Designing a nanobody against a DUF4832 domain-containing protein

How can a binder cover a surface where oily side chains sit beside acids, amides and exposed backbone? Burying nonpolar surface pays, but every polar group cut off from water needs a new partner. That is the problem posed by this site, a patch of strands and loops on a DUF4832 domain-containing protein from Pontiella desulfatans. The sequence used may be just one domain of the protein.

Target sequence: MDSGMFNRKTWTHARKARGIECVRKMGYEFHIPQAEYHEDAGRLTISFQIENRGVAPFYHAWPIELALLSNEQTEAAPQKTNETLLHILPGAPPKGIQLGIDVSACSPGSHKILLRVPNPLPGAAPVRFANRSQDQDLAGWITLGTVQIR

Starting nanobody (VHH, 125 residues): QVQLVESGGGSVQAGGSLRLSCAASGNTTINLIMGWFRQGPGKEREGVASIKRRDGRTYYTDSVKGRFTISQDNAKNTIYLQMNSLKPEDTAMYFCAGAWFVIGSVLSVSNYNYWGRGTQVTVSS

Computed backbone of the complex, before any changes:
């Protein structure tokens, strides 16, 4: 009964939905439910939590990368952090991360705070997060928020 | 999008002076922290000096404090490294580098996104 009985258009959409759900059930699903950030005297502090809503941990020590994107930029220069997605277990309490960033040399104004975890394999896409802001301001990046840099 | 070109390297006797230049071109408005790095024979690349171009604040590794001065000419999108009282241990390939922001030390190699090809400085005793 699993062959050819369905409307092709309807079957394609249902198959796509099941495919997405199967990936979630067989792997990780990272989500940042909230982020806090504060700029003072050229110092930007960013605090956020990462939870794994999937069924498996992530086993690679790929660095989390951060970027600031101003209105004048179409590309971001990533900066590696010392943080990874290791040990963020499905169903466990979220992992808290706090970063201190020297932004005293940045142009004043509005900056998007972007985050990604790149795959070191050439041509491979970064880890995709479950956040609604995935790819919002730049492909392959999630946006944590917007900060005003004085 | 940023291109960095070093110049001013060469050979000098100990106690002498050299002035390095690094001209930046391309989208230089986003290259807000610039620095000089060096790599000596058999050594890892290390930070020497850096400057925050917007406010002019400077930073130096301990071994060059009082002898080296980093400066800038924003009209020419150029930074300089004045190296005085040179010692044989200053012999290295010197690199210009740029970054938008820094996590941790402004002298850490890992924070810099754009690099020049380097200019050789040789100090003979």
């Amino acid at each position: 009964m699993d062959s050819g009985m369905f409307n092709r258009k309807t079957w394609t959409h249902a198959r796509k939905a099941r495919g997405i759900e199967c990936v979630r059930k067989m792997g990780y699903e990272f989500h940042i439910p909230q982020a806090e950030y504060h700029e003072d005297a050229g110092r930007l502090t960013i605090s956020f939590q990462i939870e794994n809503r999937g069924v498996a941990p992530f086993y690679h020590a790929w660095p989390i990368e951060l970027a600031l994107l101003s209105n004048e930029q179409t590309e971001a220069a990533p900066q590696k952090t010392n943080e990874t997605l290791l040990h963020i277990l499905p169903g466990a309490p979220p992992k808290g991360i706090q970063l201190g960033i020297d932004v005293s040399a940045c142009s004043p104004g509005s900056h998007k705070i972007l985050l990604r975890v790149p795959n070191p394999l050439p041509g491979a896409a970064p880890v995709r997060f479950a956040n609604r802001s995935q790819d919002q301001d730049l492909a392959g990046w999630i946006t944590l928020g917007t900060v005003q840099i004085r | 999008q940023v291109q960095l070109v070093e110049s001013g390297g060469g050979s000098v006797q100990a106690g002498g002076s050299l002035r390095l230049s690094c001209a930046a071109s391309g989208n230089t408005t986003i290259n807000l922290i610039m620095g000089w790095f060096r790599q000596g024979p058999g050594k890892e690349r290390e930070g020497v000096a850096s400057i925050k171009r917007r406010d002019g604040r400077t930073y130096y590794t301990d071994s060059v404090k009082g002898r080296f001065t980093i400066s800038q000419d924003n009209a020419k999108n150029t930074i300089y490294l004045q190296m005085n009282s040179l010692k044989p241990e200053d012999t290295a390939m010197y690199f210009c580098a740029g970054a938008w922001f820094v996590i941790g030390s402004v002298l850490s190699v890992s924070n810099y996104n754009y690099w020049g090809r380097g200019t050789q400085v040789t100090v003979s005793s």

All structures here are predictions, and each effect on binding is computed from them rather than measured. Residues are numbered sequentially along each chain, not by an antibody scheme. Each mutant is made from the current lead, the best design so far, and compared with it.

1. Q: The starting design has no dependable pose, so no contacts can be assigned to the binder's W100 in CDR3. What does W100Q do? A: The modelled interaction gets far stronger, and this mutant becomes the current lead. Q100 hydrogen-bonds to the target's Q73 and to the backbone of its L68. A slim, flexible amide probably satisfies polar groups here that a bulky indole cannot easily reach.

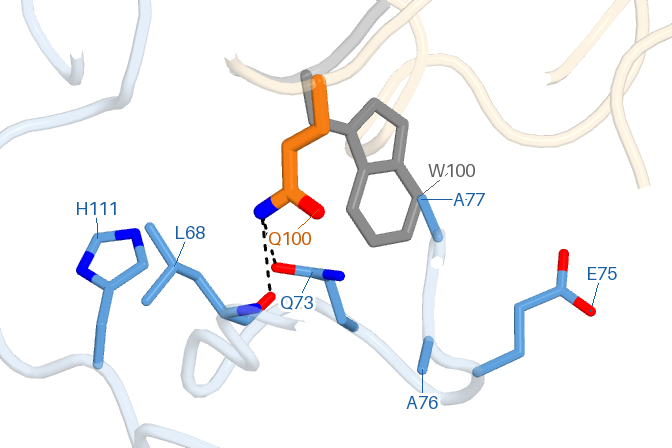
W100Q near the target's L68, Q73 and A77, with the old side chain in gray, the new one in orange and target residues in blue. Dashes in these pictures mark polar contacts in a single prediction; some don't hold up in repeat predictions, and the text doesn't count them.

2. Q: In CDR1, the binder's L32 rests against the target's A105. How does L32R fare? A: The predicted interaction stays about level, so the lead is unchanged. R32 still lies on A105, presumably using its hydrocarbon stem as leucine uses its side chain. Elsewhere, the binder's N113 gains contact with the target's A77, while the binder's R54 loses its hydrogen bond to the target's S104 backbone.

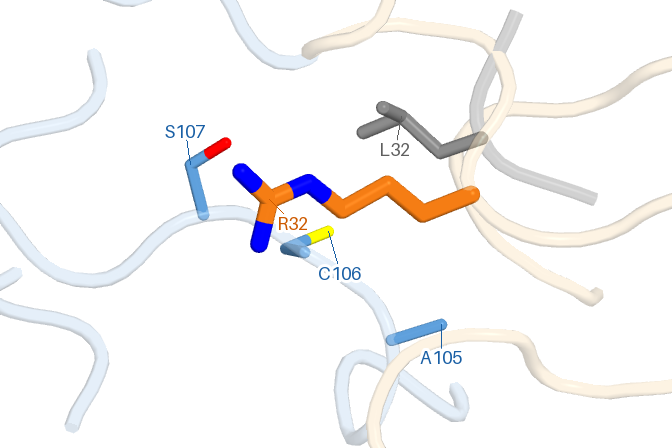
L32R beside the target's A105, C106 and S107.

3. Q: The binder's N111, in CDR3, hydrogen-bonds through its backbone to the target's Q79. What follows from N111L? A: By the model, the mutant is far less likely to bind, and it is dropped. L111 keeps the same backbone bond, so the contacts do not explain the loss. Asparagine may help shape the CDR3 loop in a way leucine cannot.

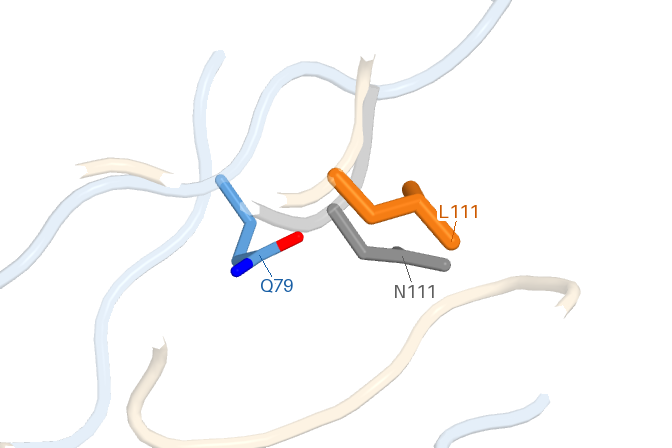
N111L next to the target's Q79.

4. Q: In CDR2, the binder's R54 hydrogen-bonds to the backbone of the target's S104 and C106 and leans on P108. What is the effect of R54I? A: The change is expected to hurt and is not kept. I54 contacts only the target's A105. Isoleucine is shorter and has no side-chain hydrogen-bond donor, which probably leaves the backbone carbonyls of this loop without a partner.

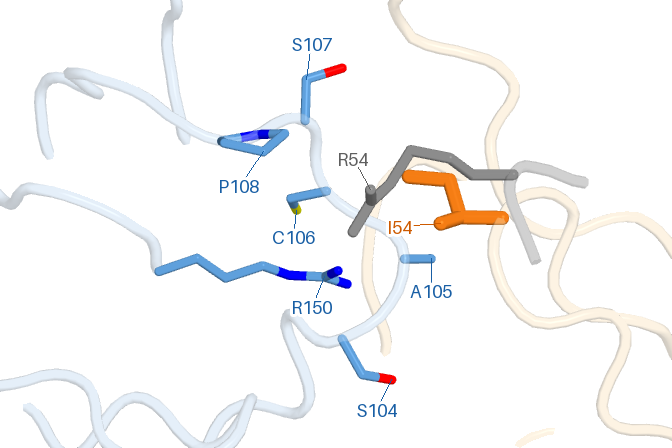
R54I by the target loop from S104 to P108.

5. Q: Serine is small and polar. With the binder's R54 still bonded to the target's S104 and C106 and touching P108, how does R54S compare? A: The modelled interaction gets weaker, and the lead stands. S54 only grazes the target's S104 and A105. The binder's K52 also leaves A105, and its N113 trades a hydrogen bond to the target's Q79 for contact with A77. Polarity seems insufficient without arginine's reach.

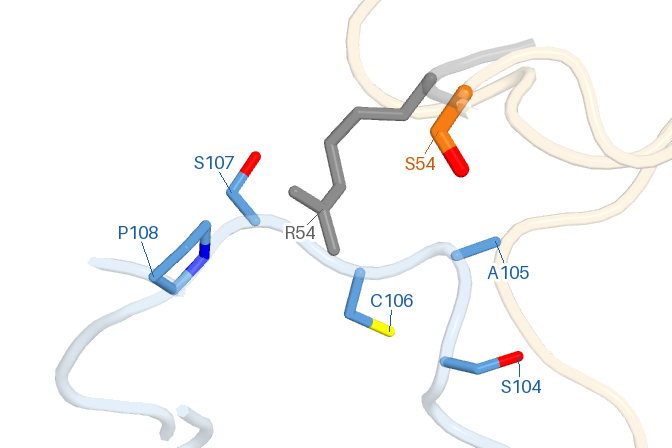
R54S with the target's S104, A105, C106 and P108.

6. Q: The binder's V102, in CDR3, forms a backbone-to-backbone hydrogen bond with the target's D102. What does V102I bring? A: The mutant is about as likely to bind, by the model, and does not replace the lead. I102 keeps that bond, while the binder's R54 loses its link to the target's S104. An extra methylene plausibly offers little to either a backbone pairing or an acidic neighbour.

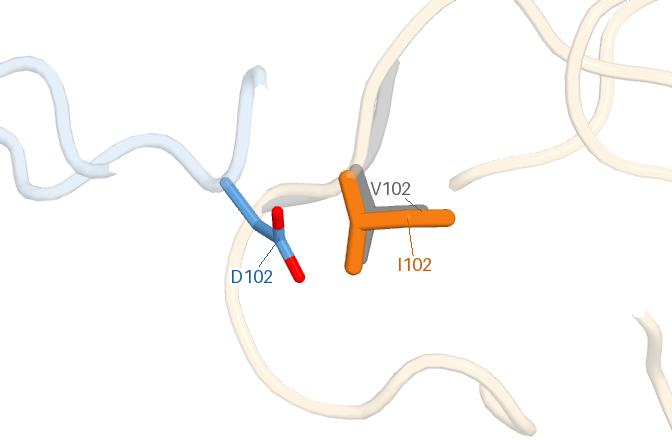
V102I opposite the target's D102.

7. Q: The binder's T29, in CDR1, skims the target's E72 and Q73, while its Q100 bonds to the target's L68 and Q73. What comes of T29Q+Q100T? A: The pair is expected to hurt and is set aside. Q29 gains a hydrogen bond from its backbone to Q73, but T100 makes only glancing contact with the target's A77, Q79, A105 and C106. Threonine may be too short to replace glutamine's bonds, though the effects of the changes cannot be separated.

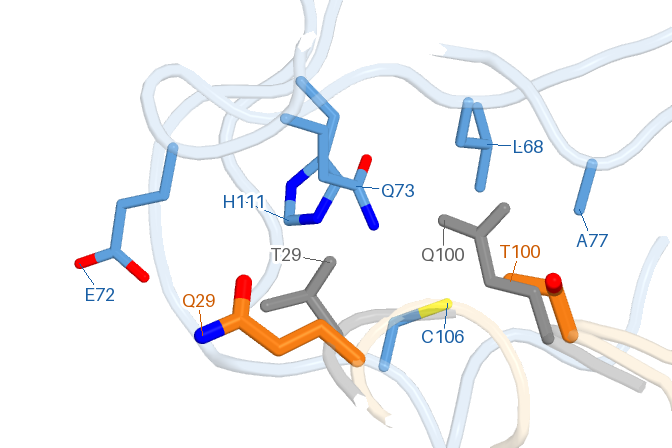
T29Q+Q100T among the target's L68, E72, Q73 and A77.

8. Q: The binder's T29 lies loosely by the target's E72 and Q73, and its Y112, in CDR3, just brushes the target's Q79. How does T29L+Y112R turn out? A: The modelled interaction gets stronger, and both changes enter the current lead. L29 settles against E72, R112 has no lasting target contact, and the binder's I103 now rests on Q79. Leucine may cover the hydrocarbon part of the glutamate, while arginine may act through loop shape or attraction to nearby acids. Neither can be credited alone.

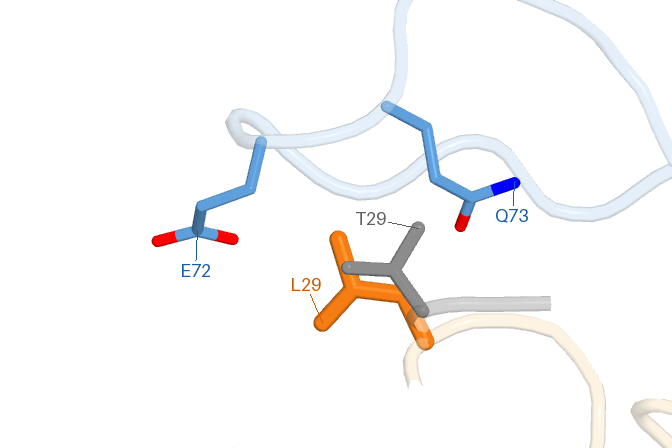
T29L beside the target's E72 and Q73.

9. Q: In this lead, the binder's L32 sits on the target's A105 and C106, and its V106, in CDR3, lightly touches the target's D102. What about L32N+V106A? A: Predicted binding hardly moves, and neither change is kept. N32 lies on A105 and hydrogen-bonds to its backbone, while the binder's A106 makes no consistent contact. The binder's L29 moves from the target's E72 to A77, its I30 leaves Q73 and A77, and its R54 and F101 pick up the target's A105 and V103, respectively. Gains and losses may roughly cancel.

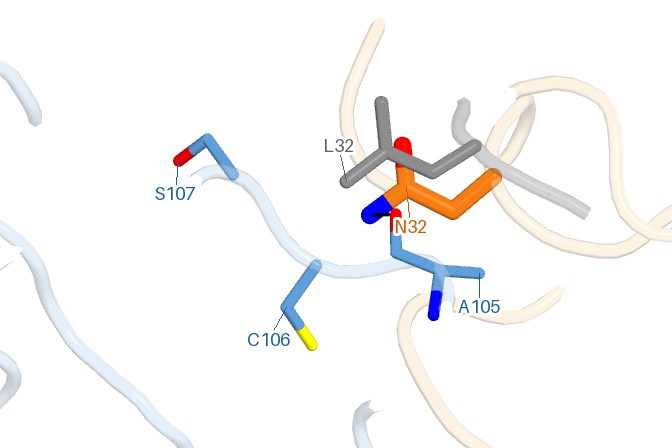
L32N near the target's A105, C106 and S107.

10. Q: The binder's F101, in CDR3, nestles among the target's L66, A67, L68, Q79 and I101, with a hydrogen bond from its backbone to Q79. What happens with F101K? A: The mutant is far less likely to bind, by the model, and is discarded. No reliable pose emerges, so there are no new contacts to read. Burying a charge among these mostly nonpolar residues is probably too costly.

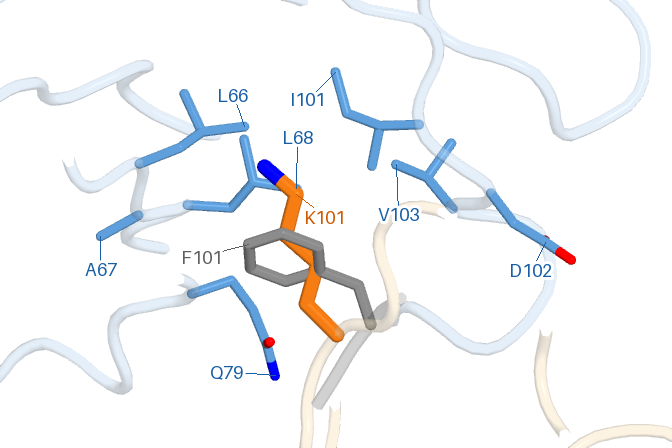
F101K overlaid on the lead's pose, with the target's L66, A67, L68, Q79 and I101.

11. Q: The binder's F101 presents an aromatic ring to that same patch around the target's L68 and I101. How does F101I do? A: The modelled interaction is essentially unchanged, and F101 stays. I101 on the binder keeps the backbone bond and the packing, apart from the target's L66. The binder's N27 and I30 gain contacts with the target's E75, while its R54 leaves P108 and its N113 loses a bond to Q79. The patch appears to need hydrophobic bulk, not necessarily a ring.

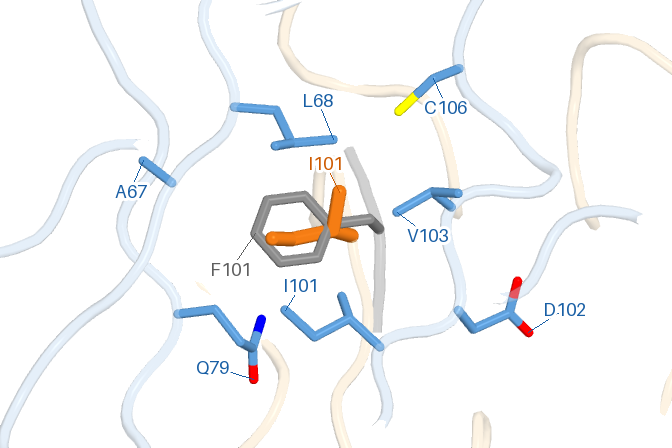
F101I among the target's A67, L68, Q79 and I101.

12. Q: The binder's L32 covers the target's A105 and C106. What does L32H do there? A: It is expected to hurt, so leucine remains. H32 touches the same residues and the binder's R54 gains A105, but the binder's L29 and I30 lose the target's E72 and A77, respectively. A rigid ring may disturb CDR1, although the same contacts disappear with L32N+V106A at no clear cost, so the cause is uncertain.

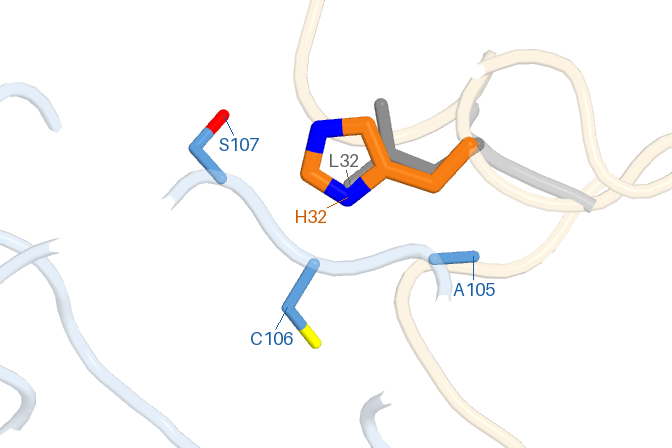
L32H against the target's A105 and C106.

13. Q: The binder's R54 bonds to the target's C106 backbone and touches P108, and its N111 backbone bonds to the target's Q79. What results from R54L+N111Y? A: The modelled interaction gets weaker, and the pair is not adopted. L54 scarcely reaches the target's A105. Y111 gives up the Q79 bond, lying instead on the target's T81 and N82 and hydrogen-bonding to N82. The binder's N113 gains packing on Q79 as its I103 loses it. Losing arginine's bonding is a plausible cause, but either change could contribute.

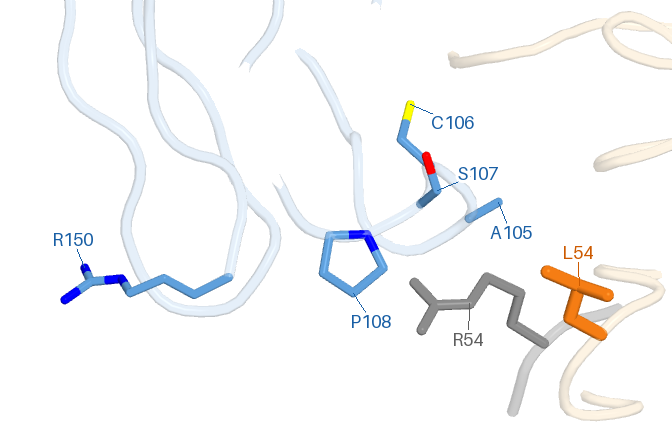
R54L by the target's A105, C106 and P108.

14. Q: The binder's F101 lies on the cluster formed by the target's L66, A67, L68 and I101. What is the result of F101D? A: By the model, binding becomes far less likely, and the lead holds. The pose shifts: the binder's D101 touches the target's C106 and hydrogen-bonds to S107 and H111, while the binder's I103 takes over A67 and L68. The binder's L29 and I30 lose their hold on the target's E72, Q73 and A77. Together with lysine, this suggests that the patch rejects charge of either sign.

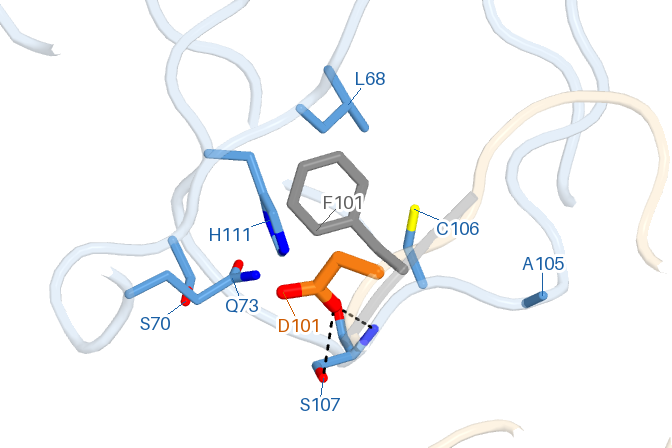
F101D with the lead overlaid on the mutant's pose, showing the target's L68, C106, S107 and H111.

15. Q: The binder's V102 pairs its backbone with the target's D102 and also rests against that residue. How does V102H perform? A: The change is expected to help, and the mutant becomes the current lead. H102 keeps these contacts and adds a hydrogen bond to D102. The binder's N27 and I30 also engage the target's E75, and its Y114 meets A77. Unlike valine or isoleucine, histidine can donate a side-chain hydrogen bond to a carboxylate, which likely explains the gain.

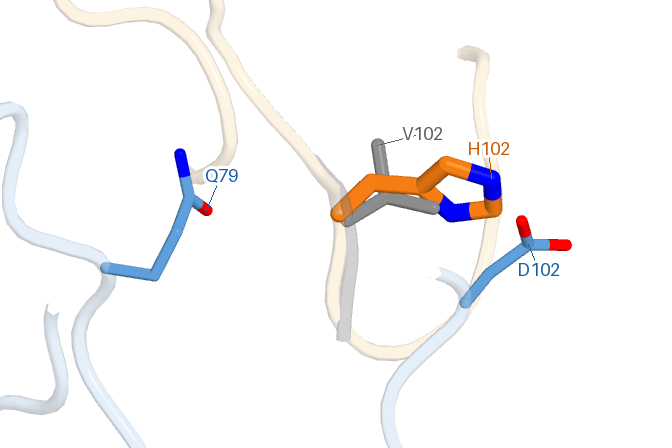
V102H with the target's D102 and Q79.

16. Q: In this lead, the binder's R54 bonds to the backbone of the target's S104 and C106 and lies along P108. What does R54V do? A: The predicted interaction weakens, so arginine is retained. V54 makes only faint contact with the target's A105, and the binder's L29 loses the target's Q73. Like the other replacements here, valine seems unable to reach and bond to the loop's backbone.

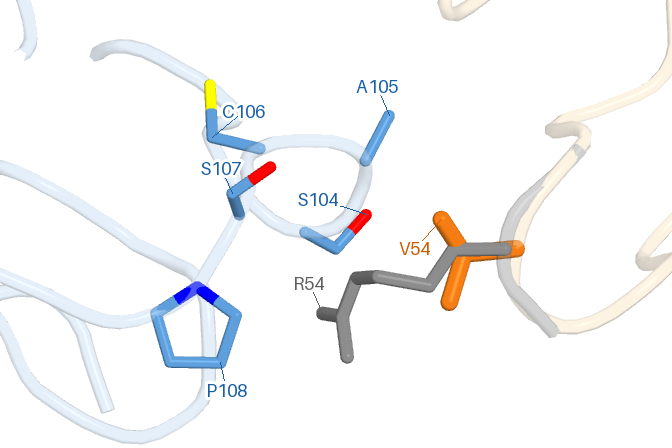
R54V near the target's S104, A105, C106 and P108.

17. Q: The binder's Q100 hydrogen-bonds to the target's L68 backbone and to Q73. Where does Q100K lead? A: The modelled interaction gets far weaker, and the change is rejected. K100 keeps those bonds and even adds packing on the target's Q73 and C106, though the binder's N27 loses its bond to the target's E75. The contacts alone hardly explain so large a drop. A partly buried charge with no acidic partner may be responsible.

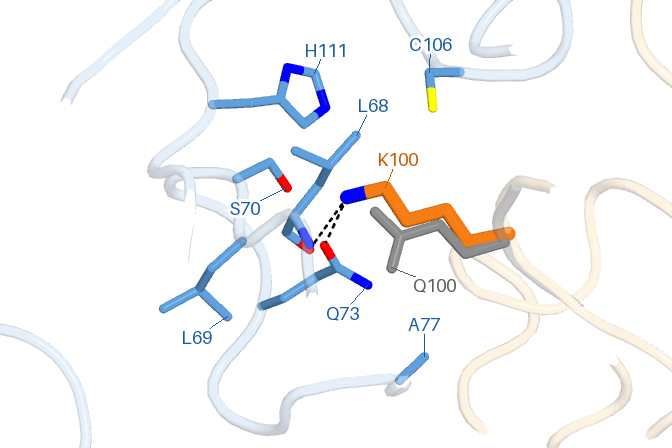
Q100K among the target's L68, Q73, A77 and C106.

The best design overall is mutant 15, which carries T29L+W100Q+V102H+Y112R. It has a confidently predicted interface and, by the model, is far more likely to bind than the starting design.

Final sequence: QVQLVESGGGSVQAGGSLRLSCAASGNTLINLIMGWFRQGPGKEREGVASIKRRDGRTYYTDSVKGRFTISQDNAKNTIYLQMNSLKPEDTAMYFCAGAQFHIGSVLSVSNRNYWGRGTQVTVSS

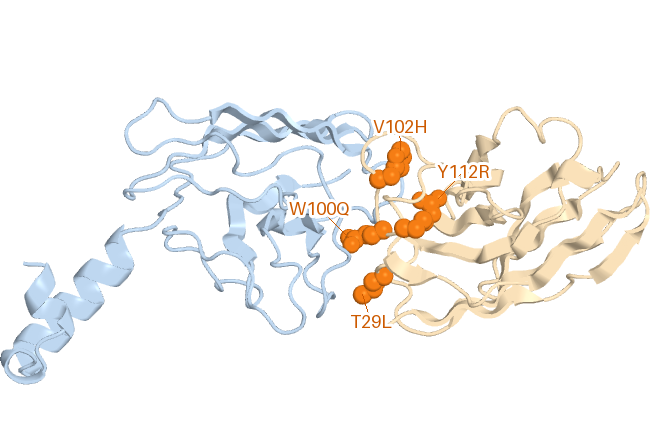
The whole final complex, with the target in pale blue, the binder in pale orange and side chains that differ from the start as orange spheres.

What does this target want from a binder? The predictions favor an interface centred on CDR3. Binder position 100 does best with a neutral amide that reaches the target's L68 backbone and Q73. Position 101 needs a hydrophobic side chain, phenylalanine or isoleucine, for the patch around the target's L68 and I101. Position 102 pairs its backbone with the target's D102 and benefits from a histidine that also bonds to the acid. Asparagine is favored at binder position 111, for reasons the contacts leave unclear.

Around this core, the predictions favor the long hydrogen-bond donor R54 against the target's S104 to P108 loop. The binder's K52, never varied, adds a salt bridge to the target's D102. The binder's L29 and R112 are supported only as a pair, and position 32 tolerates leucine, arginine or, alongside V106A, asparagine. The changes to avoid on the binder, by the model, are charge at 101, lysine or tryptophan at 100, leucine at 111, histidine at 32, and shorter side chains at 54.